Engineer: The target is an anti-sigma factor antagonist from Chloroflexota, possibly one domain of it: MKIEVETIQAPVTISVISLIGELDASNYLTLVEKAADLYQLGTRNLLIDLSQVPFMASSGLVAFHRVALIMREESPAESEDQWNPMRAIAHEVQSESGQDRHCKLLNPQSRVAQTLQVTGFDKILAIYFDREEALASFS

The starting nanobody, numbered sequentially along the chain, is: EVQLVESGGGLVQAGGSLRLSCVASGIDVSENIMAWYRQPPGNERDWVATIWAEAEFYADSVKGRFTVSRDNAKNTLYLQMNSLEPEDTATYYCWDLDYYIWGQGTLVTVSS

Predicted starting complex, target first:
Amino acid sequence: MKIEVETIQAPVTISVISLIGELDASNYLTLVEKAADLYQLGTRNLLIDLSQVPFMASSGLVAFHRVALIMREESPAESEDQWNPMRAIAHEVQSESGQDRHCKLLNPQSRVAQTLQVTGFDKILAIYFDREEALASFS
Amino acid sequence: EVQLVESGGGLVQAGGSLRLSCVASGIDVSENIMAWYRQPPGNERDWVATIWAEAEFYADSVKGRFTVSRDNAKNTLYLQMNSLEPEDTATYYCWDLDYYIWGQGTLVTVSS
Repeated sequence: MKIEVETIQAPVTISVISLIGELDASNYLTLVEKAADLYQLGTRNLLIDLSQVPFMASSGLVAFHRVALIMREESPAESEDQWNPMRAIAHEVQSESGQDRHCKLLNPQSRVAQTLQVTGFDKILAIYFDREEALASFS
Repeated sequence: EVQLVESGGGLVQAGGSLRLSCVASGIDVSENIMAWYRQPPGNERDWVATIWAEAEFYADSVKGRFTVSRDNAKNTLYLQMNSLEPEDTATYYCWDLDYYIWGQGTLVTVSS
């Protein structure tokens, strides 16, 4: 999986991360580390472009959730006795507390879009199918 | 080899109940995100229910009537369908997210 980053200076600064290739357990932490690096460099708004991702395993949901937590300045649960990452995601989806303001998804292909739909992940990260609409949503 | 095998379909009168089973091999149902879908005759495949971790999610059309569950010891996913209606008539499929595989399906026919 390759990661490309473009930073856009609109009314607010937005980093656009483009993922190229499959997102799975072998590579999902690379996305999380990239987001952490961008956060340290000042990024607070992140758009993840999925248009070149033909397949995403469940570990991709973990990656997106961790990226959202980083942008919210929150830490994931780290104790095996208390939290499982998939359990934390499921709980947040069930809470229906609203979509994240800082991390959003763009242009998932049909297979990835199906995964996001059936897990209810679109309830926690907004999904856009138009780049300009996605960028405008951060304002 | 990953394989999903659905069973338990049949003919049932409206208002009746039916329990579907999906026996999995080559994957651990307790670890995976799994779902039930259905395909009404001549229509597209529709999402019914998802189970992952301790959470269950349902399509609005089946909430309160259908229950997804699993038996980890038998590596089996279940769909309990109550208060069946003619519009529930479909071939029901078990699905695994990570392997993106379907079973062969089991036909449920609900007569009025």

Analyst: All structures and outcomes here come from a prediction model, and real binding may differ.

Engineer: With arginine in place of the binder's Phe57 and aspartate in place of its Tyr100, is binding up, down or flat?

Analyst: Up, by prediction. In CDR2, Phe57 lay against the target's Ala90, Val93 and Gln94. Arginine instead hydrogen-bonds to the backbone of target Gln117 and Val118 and touches Thr119 and Gly120, despite the like charge of nearby Lys123. In CDR3, Asp100 gives up tyrosine's hydrogen bond to target Gln114 and forms a salt bridge with Arg111. Either substitution could be responsible, and both enter the reference, our best design so far.

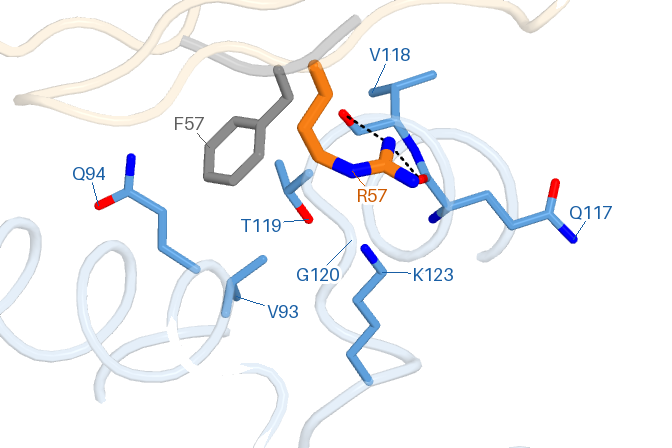
Arginine in place of Phe57 near target Gln117, Val118 and Lys123, with the old side chain gray, the new orange and target residues blue. Dashes in these pictures mark polar contacts in a single prediction; some don't hold up in repeat predictions, and the text doesn't count them.

Engineer: A colleague thinks tyrosine in place of Ile33, with leucine in place of Trp52, weakens binding. Is that so?

Analyst: Yes, the predicted loss is large. Ile33 in CDR1 and Trp52 in CDR2 both covered target Met86 and Thr119. The model cannot place this candidate with confidence, so its contacts offer no explanation.

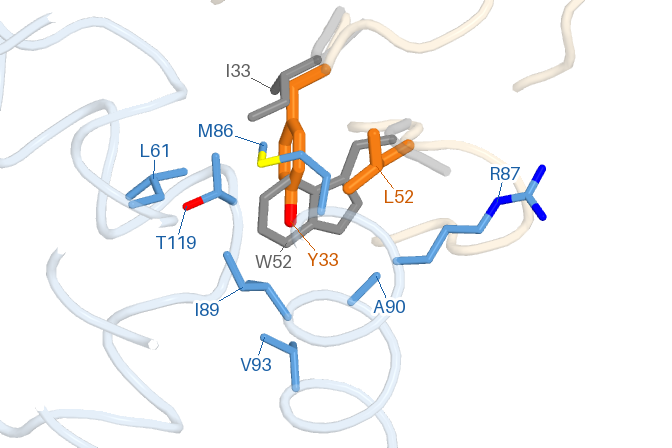
Tyrosine in place of Ile33 and leucine in place of Trp52, with target Met86, Ile89 and Thr119.

Engineer: What is asparagine in place of Asp98 likely to do?

Analyst: Likely diminish binding sharply. This CDR3 aspartate hydrogen-bonds to both backbone and side chain of target Ser58, which asparagine only grazes. Their shapes are similar, so the charged carboxylate, a stronger hydrogen-bond acceptor, probably matters.

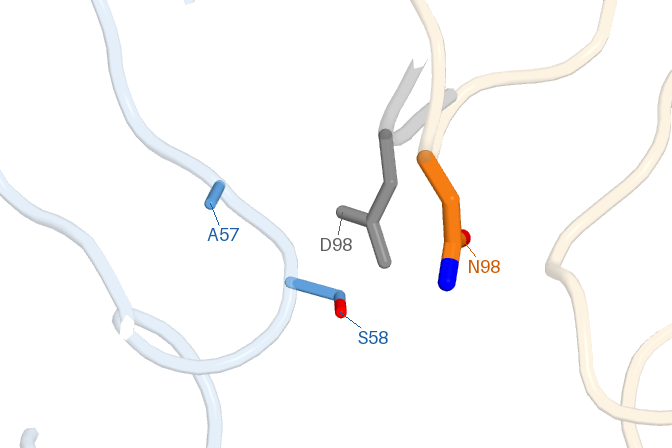
Asparagine in place of Asp98, beside target Ala57 and Ser58.

Engineer: Would threonine in place of Glu54 be preferred over the reference?

Analyst: No, neither is predicted to bind better. In the reference, this CDR2 glutamate only brushes target Arg87. Threonine rests against it more fully, to no evident benefit, so Glu54 stays.

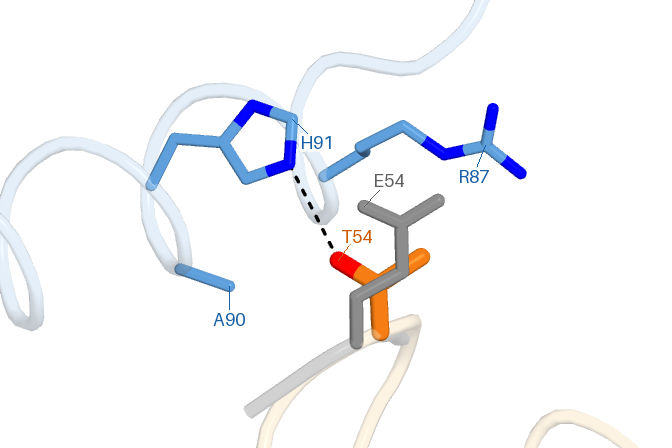
Threonine in place of Glu54, near target Arg87, Ala90 and His91.

Engineer: Could methionine in place of Asp98 boost binding?

Analyst: No, it likely reduces it greatly. The hydrogen bonds to target Ser58 vanish, and the binder's neighbouring Leu97 loses contact with that serine too. A greasy side chain seems a poor replacement for the carboxylate.

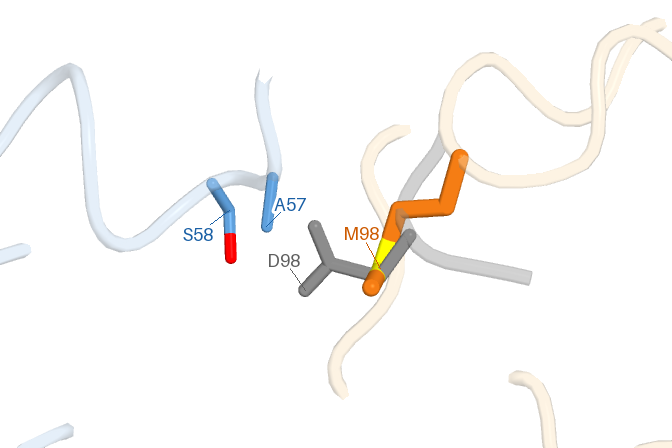
Methionine in place of Asp98, beside target Ala57 and Ser58.

Engineer: Tyrosine in place of Glu54: up, down or flat?

Analyst: Flat, in the model. Tyrosine reaches target Asn84 and hydrogen-bonds to Arg87, which glutamate scarcely touched. Added contacts evidently need not improve a design, and the reference stands.

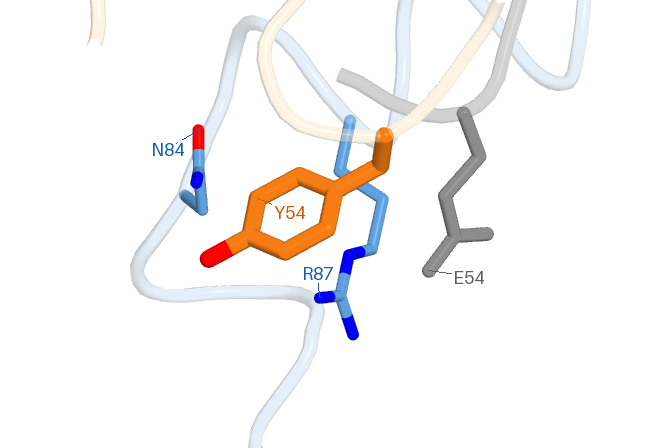
Tyrosine in place of Glu54, with target Asn84 and Arg87.

Engineer: My colleague expects poorer binding with asparagine in place of Asp100. Do you agree?

Analyst: No, predicted binding is comparable. The salt bridge to target Arg111 dwindles to a faint contact. We keep Asp100, but its charge appears dispensable.

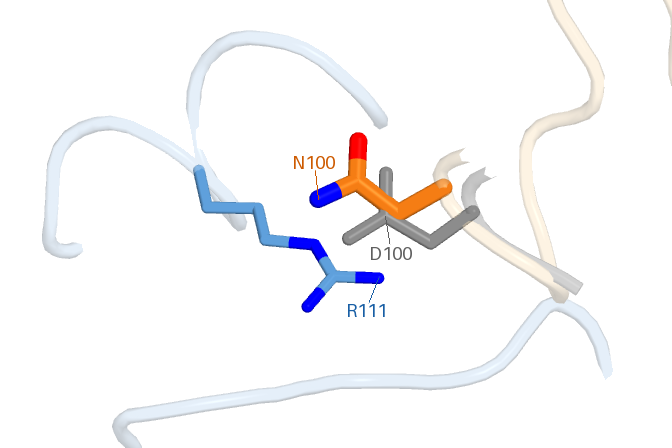
Asparagine in place of Asp100, facing target Arg111.

Engineer: What are isoleucine in place of Thr50 and phenylalanine in place of Leu97 likely to do together?

Analyst: Likely diminish binding. Isoleucine in CDR2 touches target Val118 and Thr119 but lacks threonine's hydroxyl for bonding to the Val118 backbone. Phenylalanine in CDR3 spreads onto target Met56 and Ala57, while position 97 loses its backbone hydrogen bond to Arg111. The binder's framework Tyr37 also loses its bond to target Gln114. The extra packing may not repay those losses, though I cannot single out either substitution.

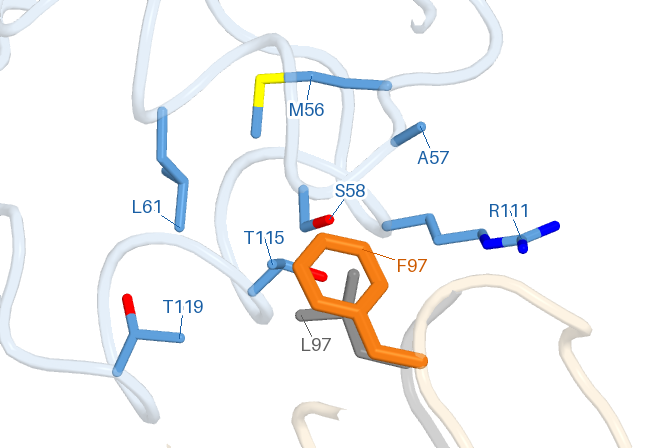
Phenylalanine in place of Leu97, among target Met56, Ala57, Ser58 and Thr115.

Engineer: Would tyrosine in place of Ile33, on its own, be preferred?

Analyst: No, the reference is predicted to bind far better. Tyrosine keeps isoleucine's contacts with target Met86 and Thr119 and adds Ser58 and Leu61, so lost contacts are not the explanation. The ring may simply be too bulky here.

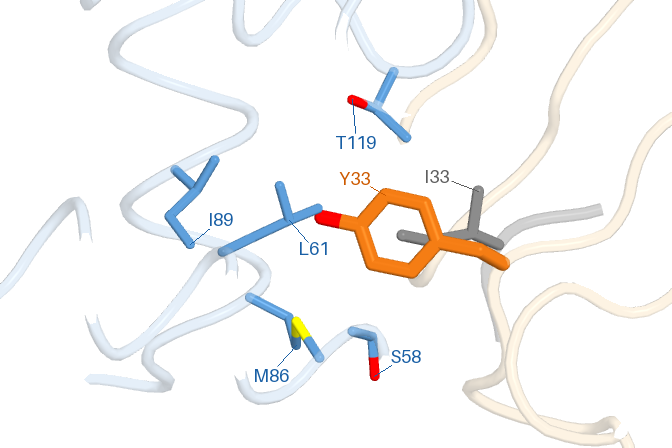
Tyrosine in place of Ile33, among target Ser58, Leu61, Met86 and Thr119.

Engineer: Could tyrosine in place of Arg57, plus phenylalanine in place of Leu97, strengthen binding?

Analyst: No, a steep drop is expected. Arg57 bonded to the target backbone at Gln117 and Val118, and Leu97 sat against Ser58 and Thr115. This candidate has no reliable modelled pose, leaving the cause uncertain.

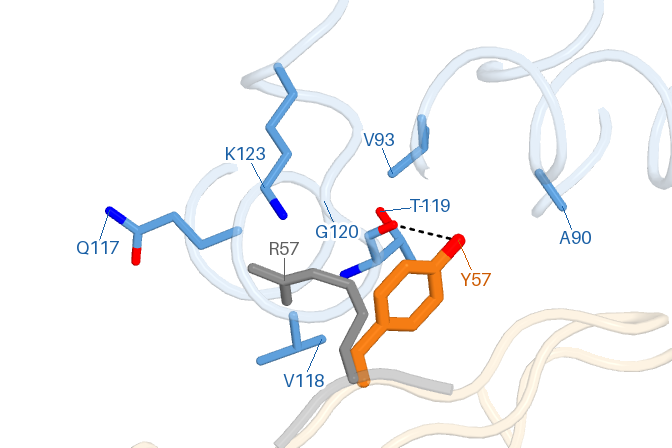
Tyrosine in place of Arg57, near target Gln117, Val118 and Lys123.

Engineer: Up, down or flat for alanine in place of Ile33 with histidine in place of Glu54?

Analyst: Down, by prediction. Histidine gains a hydrogen bond to target Arg87, but alanine no longer reaches Met86 or Thr119, and the binder's Leu97 slips off target Ser58. Since position 54 has been tolerant, I suspect the alanine, though this pair cannot prove it.

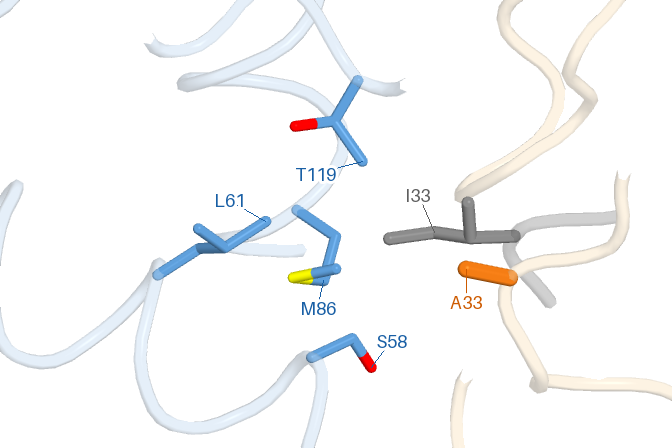
Alanine in place of Ile33, with target Ser58, Met86 and Thr119.

Engineer: My colleague thinks phenylalanine in place of Trp52 binds more poorly. Your opinion?

Analyst: No, it is predicted to bind more strongly, and it becomes the reference. Tryptophan touched target Met86, Ile89, Ala90 and Thr119, while phenylalanine retains only Ala90 and Thr119. That does not explain the gain, but perhaps the smaller ring fits more comfortably between the helices.

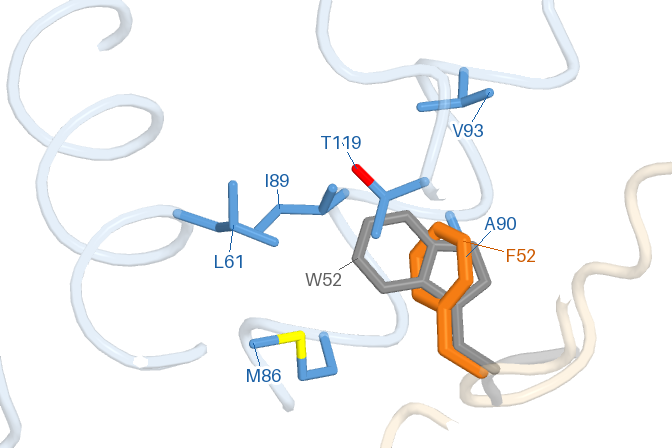
Phenylalanine in place of Trp52, among target Met86, Ile89, Ala90 and Thr119.

Engineer: What would serine in place of Leu97 and isoleucine in place of Asp98 likely do?

Analyst: Likely weaken binding greatly. Leucine covered target Ala57, Ser58 and Thr115, whereas serine hardly reaches Thr115. Isoleucine loses the hydrogen bonds to target Ser58 and merely skims Phe55. This fits the earlier losses at position 98, although serine's share is unknown.

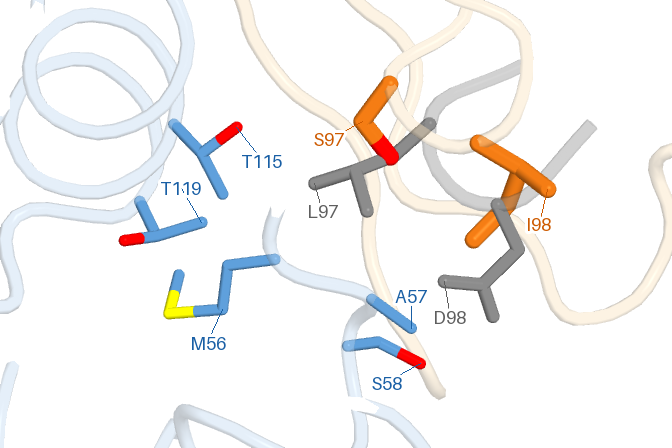
Serine in place of Leu97 and isoleucine in place of Asp98, near target Ala57, Ser58 and Thr115.

Engineer: Would leucine in place of Ala55 be preferred for engaging the target?

Analyst: Yes, it is predicted to bind better and is carried forward. This CDR2 alanine already touched target Ala90 and Gln94. Leucine also reaches Val93, and the binder's Phe52 now meets target Ile89. Fuller hydrophobic coverage of that helix plausibly explains the gain.

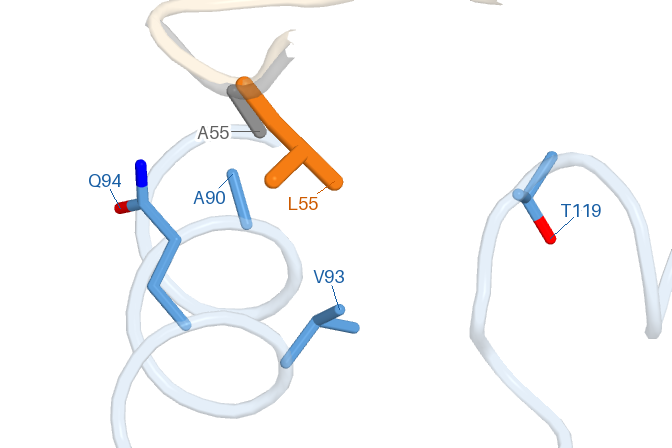
Leucine in place of Ala55, against target Ala90, Val93 and Gln94.

Engineer: Could glycine in place of Glu54 boost binding?

Analyst: No, binding likely stays level, so the reference is unchanged. Position 54 loses its contact with target Arg87, while the binder's Ala53 picks up target Met86. Even having no side chain here seems to cost little.

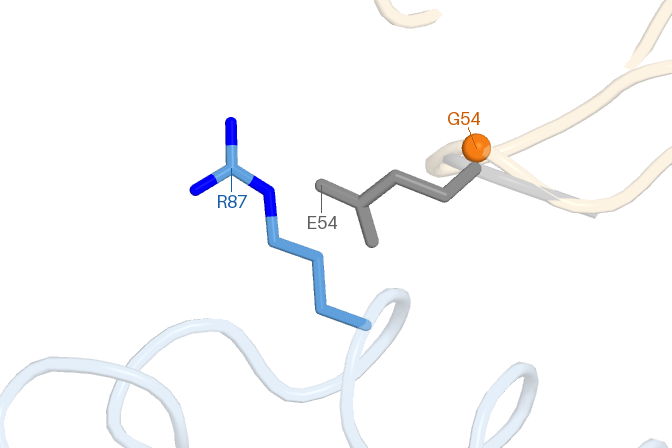
Glycine in place of Glu54, near target Arg87.

Engineer: Leucine in place of Arg57 with asparagine in place of Asp100: up, down or flat?

Analyst: Flat, as modelled, and neither is adopted. Leucine keeps contact with target Thr119 and drops the backbone hydrogen bonds, but also removes the positive charge near Lys123, so the effects may cancel. Asparagine trades the salt bridge with target Arg111 for a hydrogen bond.

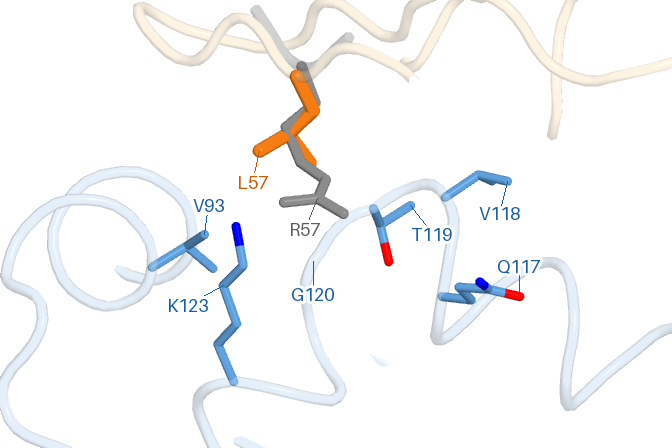
Leucine in place of Arg57, near target Val118, Thr119 and Lys123.

Engineer: My colleague says alanine in place of Ile33, by itself, weakens binding. True?

Analyst: Yes, the prediction agrees. Isoleucine touched target Ser58, Met86 and Thr119, while alanine makes no stable contact, and the binder's Leu97 loses target Ala57. Alanine probably underfills a space that tyrosine overfills.

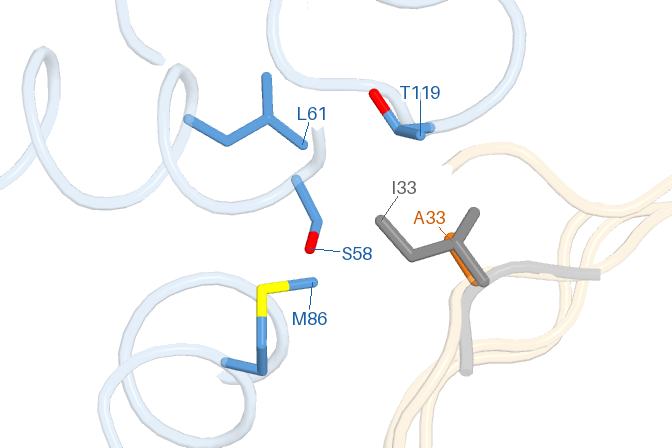
Alanine in place of Ile33, across from target Ser58, Met86 and Thr119.

Engineer: Which design comes out best overall?

Analyst: The one carrying Phe52, Leu55, Arg57 and Asp100: EVQLVESGGGLVQAGGSLRLSCVASGIDVSENIMAWYRQPPGNERDWVATIFAELERYADSVKGRFTVSRDNAKNTLYLQMNSLEPEDTATYYCWDLDYDIWGQGTLVTVSS

It is predicted to bind far better than the start, with a confidently modelled interface in which Phe52 also touches target Met86.

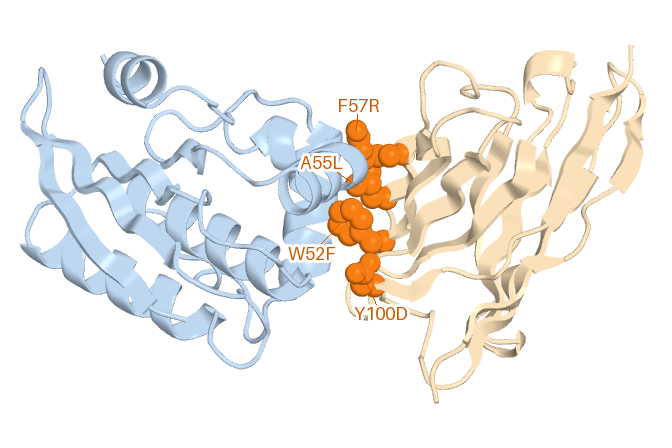
The final complex, with the target pale blue, the binder pale orange and side chains that differ from the start as orange spheres.

Engineer: So what does this target want from a binder?

Analyst: The predictions favor aspartate at binder position 98, hydrogen-bonded to target Ser58, and well-fitted hydrophobic side chains along the helices: isoleucine at 33 against Met86 and Thr119, phenylalanine at 52 beside Ile89 and Ala90, and leucine at 55 reaching Val93. They support keeping the binder's Thr50 and Leu97, though those change only in paired substitutions.

Binder position 54 is permissive. Arginine at 57 and aspartate at 100 help as a pair, yet leucine and asparagine there are predicted to do about as well. The things to avoid are replacing Asp98, even with asparagine, putting a bulky ring or a tiny side chain at 33, and assuming that more contacts make a better design.